The target is a bacterial SCP2 domain-containing protein.

Target sequence: MTAVFPSDEWLKGLEEKLNSDRKYAEIAKDWEGDLVFVIEPEGNLKEQLTFYLDLWHGSCRKVEYKPSLKSYPNPTFILTASYDNITEILSGKMNPMTAMMTSKLKVKGSLGYMMRNVPTVLDFVRVAQEATEEIL

Starting nanobody, numbered sequentially along the chain: EVQLVESGGGLVQPGGSLTLSCAASGFTVSDYAMAWYRQAPGKKRELVAGINIYGETAYMDSVKGRFTISRDNAKNSVYLQMNSLRAEDTAVYYCAALDGRTPTDKEYWGQGTLVTVSS

Folding the sequences together gives this model.
Amino acid sequence: MTAVFPSDEWLKGLEEKLNSDRKYAEIAKDWEGDLVFVIEPEGNLKEQLTFYLDLWHGSCRKVEYKPSLKSYPNPTFILTASYDNITEILSGKMNPMTAMMTSKLKVKGSLGYMMRNVPTVLDFVRVAQEATEEIL
Amino acid sequence: EVQLVESGGGLVQPGGSLTLSCAASGFTVSDYAMAWYRQAPGKKRELVAGINIYGETAYMDSVKGRFTISRDNAKNSVYLQMNSLRAEDTAVYYCAALDGRTPTDKEYWGQGTLVTVSS
Repeated sequence: MTAVFPSDEWLKGLEEKLNSDRKYAEIAKDWEGDLVFVIEPEGNLKEQLTFYLDLWHGSCRKVEYKPSLKSYPNPTFILTASYDNITEILSGKMNPMTAMMTSKLKVKGSLGYMMRNVPTVLDFVRVAQEATEEIL
Repeated sequence: EVQLVESGGGLVQPGGSLTLSCAASGFTVSDYAMAWYRQAPGKKRELVAGINIYGETAYMDSVKGRFTISRDNAKNSVYLQMNSLRAEDTAVYYCAALDGRTPTDKEYWGQGTLVTVSS
């Protein structure tokens, strides 16, 4: 159910929770776009970490921990942040909207789409928080 | 046709104030996320302030408390009130409309207005 962030177990747990959460399913019902997260080394993270989620109409169709970038050449969004910024978002200390607006979470892709879909972005983060037992 | 026209730039002393205006035509400003960006010589364009379709605002850290973005739907315009200006605020300021109705929709940009804060 929950796992230590970051890990493959955490990402699999997040996939399960996104696909069973009724609130997320309704809020994200119109969302179209897969995500690549690029987490830059900082603090407890010693090397760059990437992971992938295919988010579509209130569901998560696939996840991959440390994917080959060749497998996902044209993701809808690439989201880049330092490890410390990601953990602040995940722990509820930093609002993801503010993070995007201050470039602490850099968005490659339509920022306008993110800004039209604030409730979906916030609810994704809520589910990610619920998947998290501990942050390393 | 979508157009954004910035105005209000100029030369100002440190500590001074300016109001930038962005007049929109071809669309309704309340239907789009609107943002102010700036670009200083030799630097990348950076997001300064934004206002989304719900009226929520956000600011880059260095301008928070000094700059205010606002929207006037009757005039179909967006403003950036800039107070306590510093030399580091010298840049060309751009107004942008962020469509975002689909993940691939384009952004629309004005021509820019120059703000110079003299030391």

All structures and binding effects described here are computed predictions, not experimental measurements.

What does A33F do in the binder's CDR1? It is predicted to be helpful, and the mutant becomes the current lead. Ala33 touches only target Met115, whereas Phe33 also reaches Met101, probably because a broad ring suits these flexible, nonpolar side chains. Binder Ile53 and Tyr54 also gain contact with target Arg116 and Pro119, respectively.

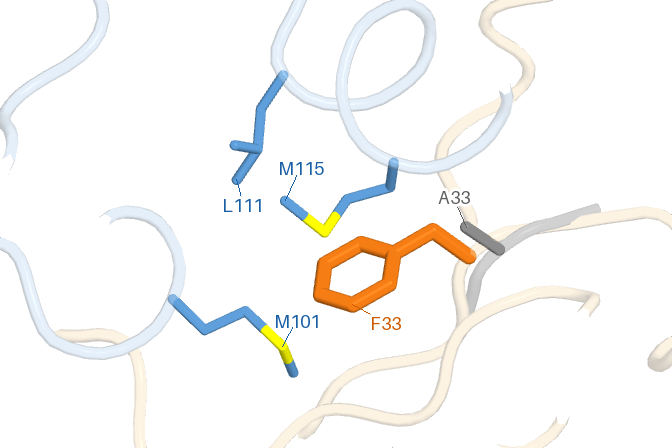
A33F is shown with the old side chain gray, the new one orange, and target Met101, Leu111 and Met115 blue. Only one of the repeated predictions is pictured each time, with dashes for its possible hydrogen bonds; some don't hold up in repeat predictions, and the text doesn't count them.

How do A58D, R101L and T102G fare together? The combination is predicted to be very harmful. In the current lead, Ala58 rests against target Thr98 and Met101, Arg101 lies along target Arg116, and Thr102 grazes target Ser110 and Tyr113. The mutant cannot be placed reliably on the target, and no single mutation can be blamed.

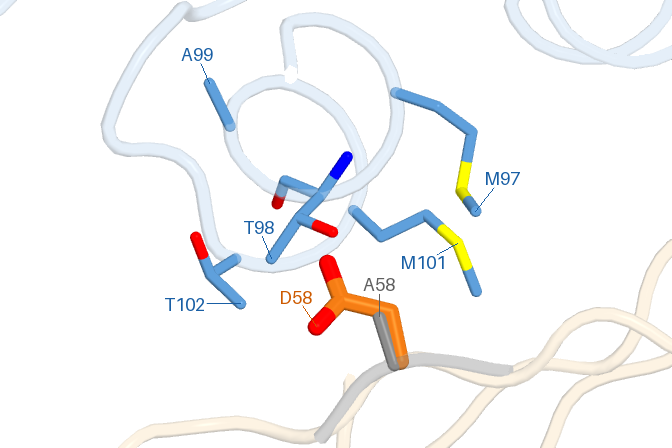
A58D is overlaid on the earlier pose near target Thr98 and Met101.

What follows from F33V? The prediction is a very harmful change, with no dependable binding arrangement. Valine is nonpolar but short and branched, so it probably cannot span target Met101 and Met115 as the ring does.

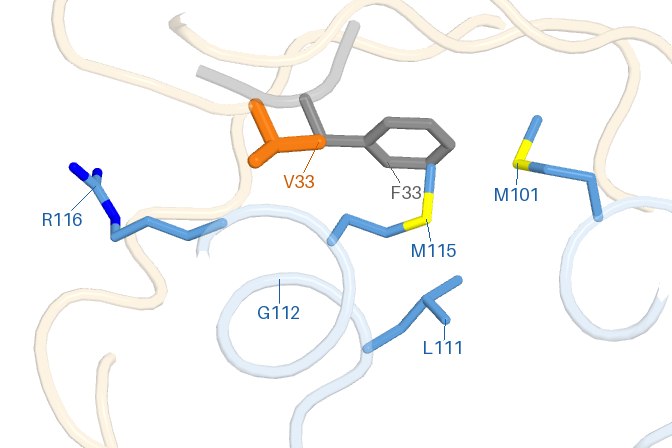
F33V appears beside target Met101, Leu111 and Met115.

What does the charge reversal R101D do in CDR3? It is predicted to be very harmful. Binder Arg101 sits against target Arg116 despite their shared positive charge, so an acid might look attractive, yet the mutant has no convincing placement. Packing by the long arginine side chain may matter more than the repulsion.

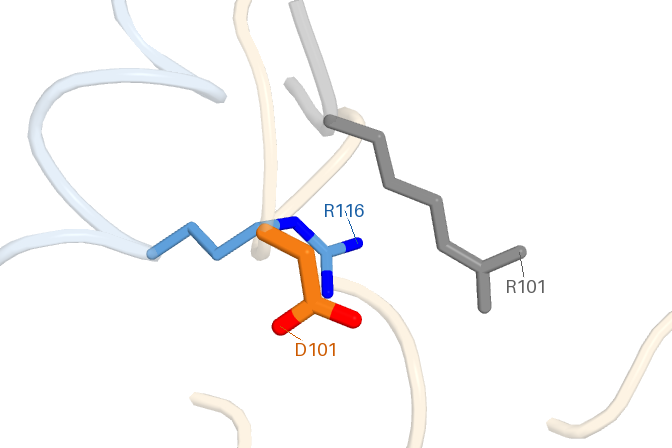
R101D is overlaid on the earlier pose next to target Arg116.

How does the binder respond to E56M, T104K and D105P? Together they are predicted to be helpful, and all three enter the current lead. Where Glu56 only brushes target Val118, Met56 settles against both Met97 and Val118, plausibly a better match for that nonpolar surface. Pro105 gives up the aspartate's hydrogen bond to target Ser110 but lies against Gly109 and Ser110. Binder Lys104 grazes that serine, replacing a threonine with no steady contact.

Elsewhere, binder Asn52 gains contact with target Met115, while binder Asp99 loses its backbone hydrogen bond to target Arg116 and binder Pro103 leaves target Thr76. The credit cannot be divided among the mutations.

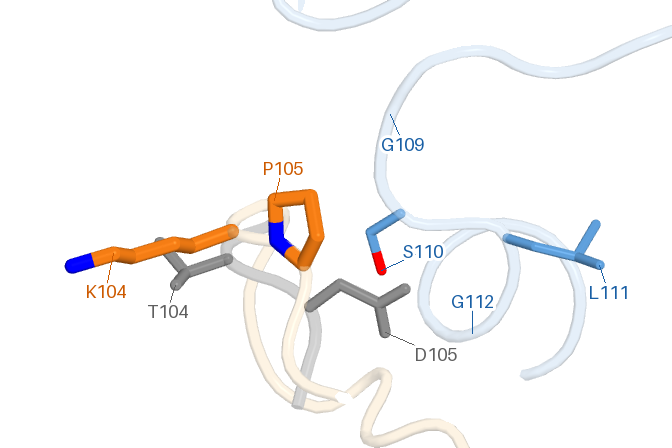
D105P and T104K are shown with target Gly109, Ser110, Leu111 and Gly112.

What happens with F33K? A very harmful effect is predicted, leaving no reliable pose. Phe33 now contacts target Met101, Leu111 and Met115, a greasy patch that probably cannot compensate for burying lysine's charge.

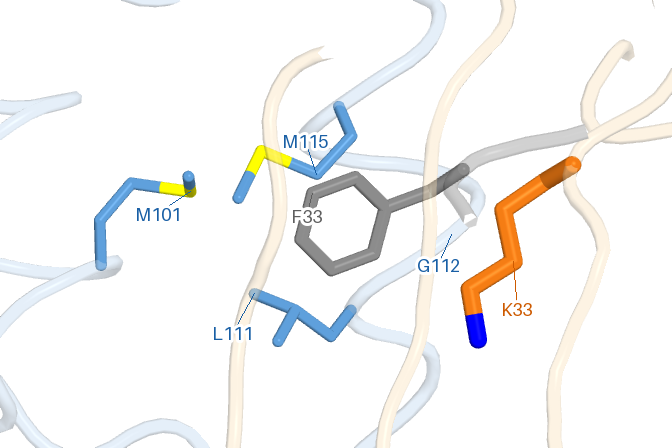
F33K is shown near target Met101, Leu111 and Met115.

How does P103F affect the design? It is predicted to be very harmful. Binder Pro103 touches target Glu32 and Tyr113; phenylalanine keeps these and adds Thr76 and Phe77, while binder Thr102 gains a backbone hydrogen bond to target Ser110. The contacts do not explain the result, although proline's rigidity may help shape CDR3.

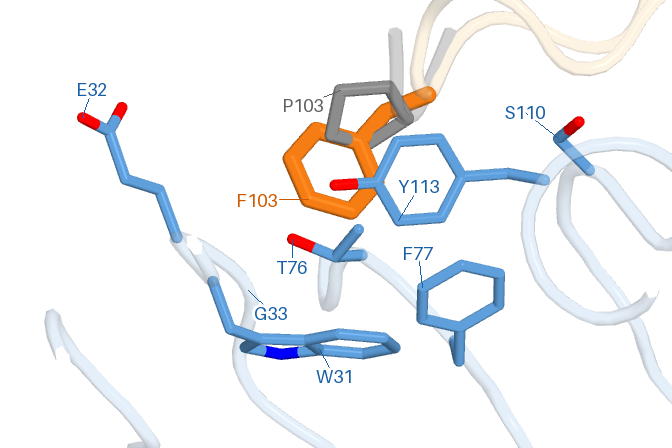
P103F appears with target Glu32, Thr76, Phe77 and Tyr113.

What about P103Y? This mutant is predicted to be harmful, though less severely. Tyr103 hydrogen-bonds to target Tyr113 and the Glu32 backbone and touches Thr76, Phe77 and Tyr113, and binder Thr102 again bonds to target Ser110. Both rings add contacts without benefit, consistent with a structural role for proline.

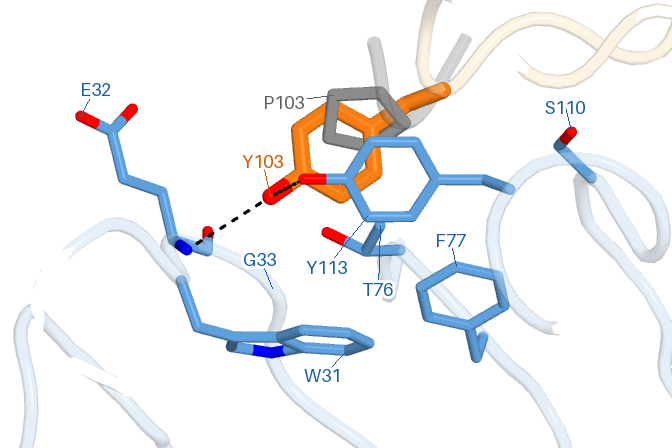
P103Y is drawn among target Glu32, Thr76, Phe77 and Tyr113.

What is the effect of D31N in CDR1? It is predicted to be harmless but no improvement, so the current lead keeps Asp31. Either residue hydrogen-bonds through its backbone to target Arg116, which may be why the side chain's charge matters little.

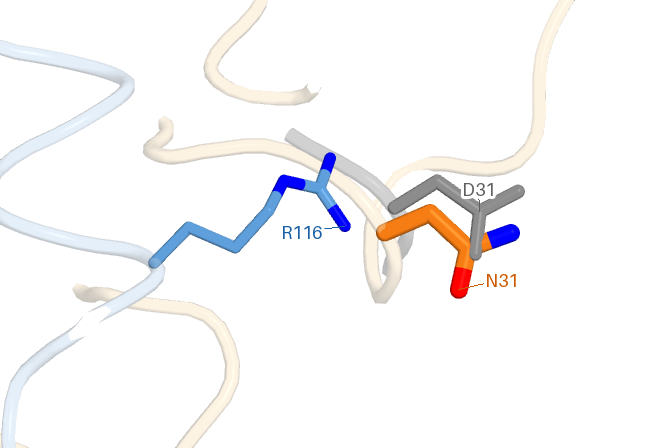
D31N is shown beside target Arg116.

How does A58R fare in CDR2? The mutation is predicted to be harmful. Arg58 keeps alanine's contact with target Met101 and hydrogen-bonds to Thr98, and binder Asn52 gains a bond to the target's Met115 backbone. However, binder Tyr54 loses target Val118 and Pro119, and binder Met56 loses target Met97. The larger residue may push the loop away from its nonpolar partners.

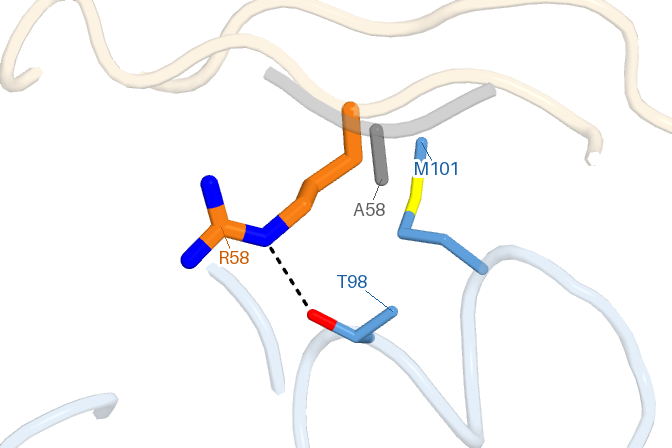
A58R appears next to target Thr98 and Met101.

What comes of combining Y54W, L98Y and G100P? The set is predicted to be harmful. Trp54 keeps target Val118 and Pro119 but leaves Arg116, moving its hydrogen bond from that residue's backbone to Met115's. Tyr98 touches target Leu111 as leucine does. Pro100 contacts target Gly112 and Arg116 but lacks glycine's backbone hydrogen bond to the latter.

Binder Asp31 and Arg101 also lose target Arg116, although binder Thr102 gains a bond to target Ser110. A looser hold on the target's arginine may explain the result, but no mutation is isolated.

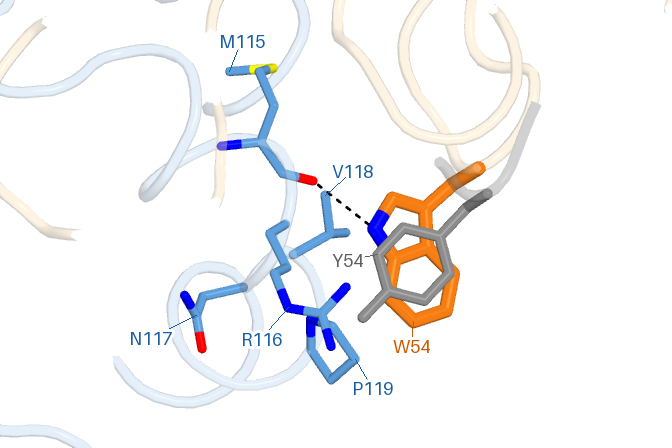
Y54W is shown with target Met115, Arg116, Val118 and Pro119.

What does G100F do on its own? It is predicted to be very harmful. Binder Gly100 makes a backbone hydrogen bond to target Arg116, whereas the mutant has no trustworthy placement. This close approach may require glycine's small size or backbone freedom.

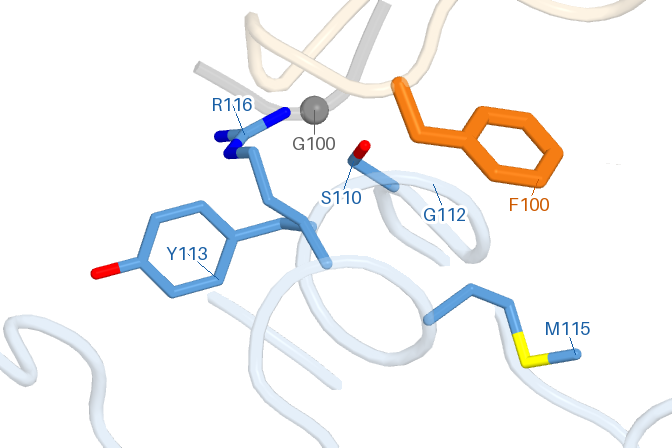
G100F is drawn near target Gly112, Tyr113 and Arg116.

Where do F33A, K104N and P105D take the design? In a very harmful direction, by prediction. Ala33 retains target Met115 but loses Met101 and Leu111, and neither binder Asn104 nor Asp105 makes steady contact. Binder Asp99 gains a salt bridge to target Arg116, but binder Tyr54 stops packing against that arginine, and binder Pro103 trades target Glu32 for Thr76. Lost packing at binder positions 33 and 105 is a plausible cause, though the effects cannot be separated.

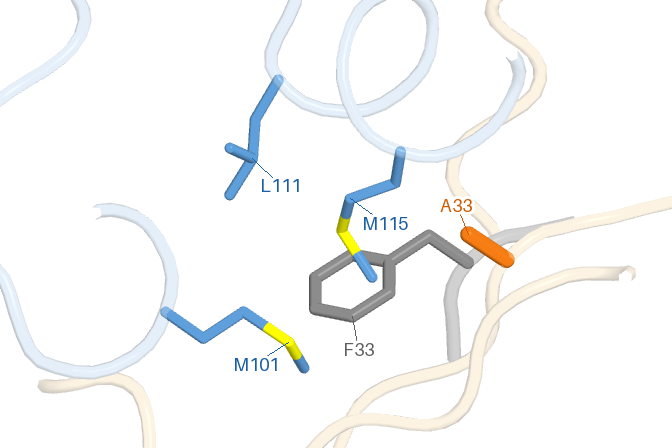
F33A appears with target Met101, Leu111 and Met115.

What happens with A58G? It is predicted to be helpful and joins the current lead. Ala58 rests on target Thr98 and Met101, while Gly58 only skims Met101, so the contacts do not explain the gain. Removing the methyl group may relieve crowding or let the backbone relax.

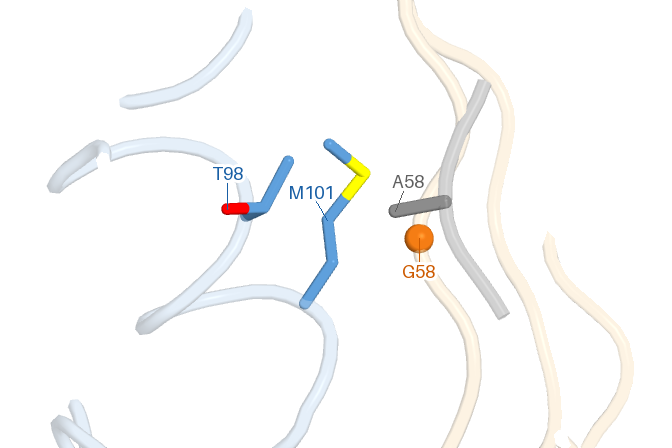
A58G is shown beside target Thr98 and Met101.

How do N52D, R101T and T102G perform together? They are predicted to be very harmful, and no credible complex emerges. In the current lead, Asn52 touches target Met115, Arg101 lies against target Arg116, and Thr102 brushes target Ser110 and Tyr113. A new charge beside methionine, lost arginine packing or a floppier loop could each contribute.

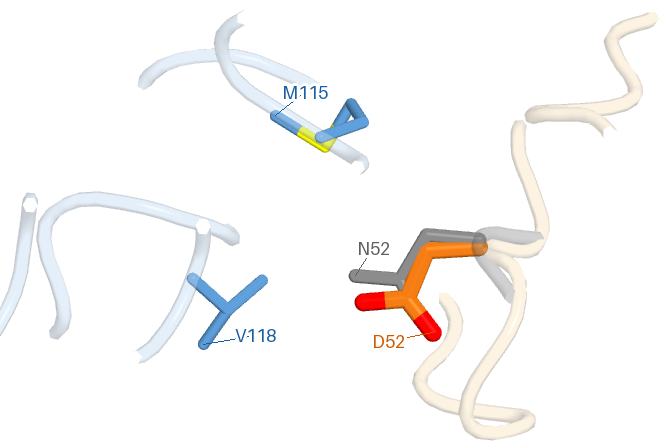
N52D is overlaid on the earlier pose near target Met115 and Val118.

What is the effect of G100Y? This mutation is predicted to be very harmful. The mutant cannot be positioned with confidence, as with phenylalanine, suggesting that a ring does not fit where the binder's glycine backbone bonds to target Arg116.

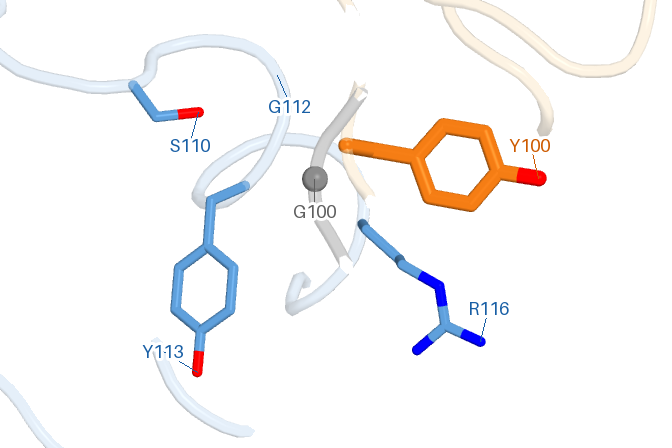
G100Y appears with target Ser110, Gly112, Tyr113 and Arg116.

The best design overall carries A33F, E56M, A58G, T104K and D105P. It is predicted to be far better than the starting nanobody, with a confidently modelled interface.

Final sequence: EVQLVESGGGLVQPGGSLTLSCAASGFTVSDYFMAWYRQAPGKKRELVAGINIYGMTGYMDSVKGRFTISRDNAKNSVYLQMNSLRAEDTAVYYCAALDGRTPKPKEYWGQGTLVTVSS

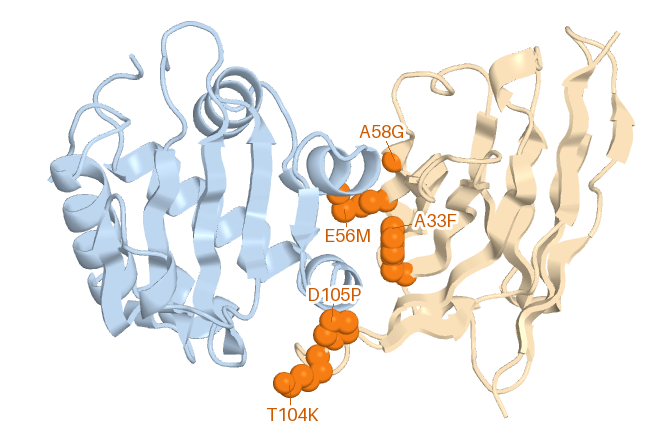
The final complex shows the target in pale blue and the binder in pale orange, with side chains that differ from the start as orange spheres.

Against this target, the predictions favor nonpolar packing on its methionine-rich surface. The clearest case is an aromatic ring at binder position 33, covering target Met101, Leu111 and Met115. Binder Met56, against target Met97 and Val118, and Pro105, against target Gly109 and Ser110, are favored as a group with binder Lys104. The best design also surrounds target Arg116 with binder Asp31, Ile53, Tyr54, Gly100 and Arg101, and asparagine serves about equally at 31. In the framework, Leu47 meets target Met101 and Asp61 forms a salt bridge with target Lys104, though neither is varied.

On the binder, the predictions also favor glycine at 58 and 100, arginine at 101 and proline at 103. They disfavor a small or positively charged residue at 33, arginine at 58, aspartate at 101 and aromatic rings at 100 or 103, even where a replacement adds contacts or seems to match charges better.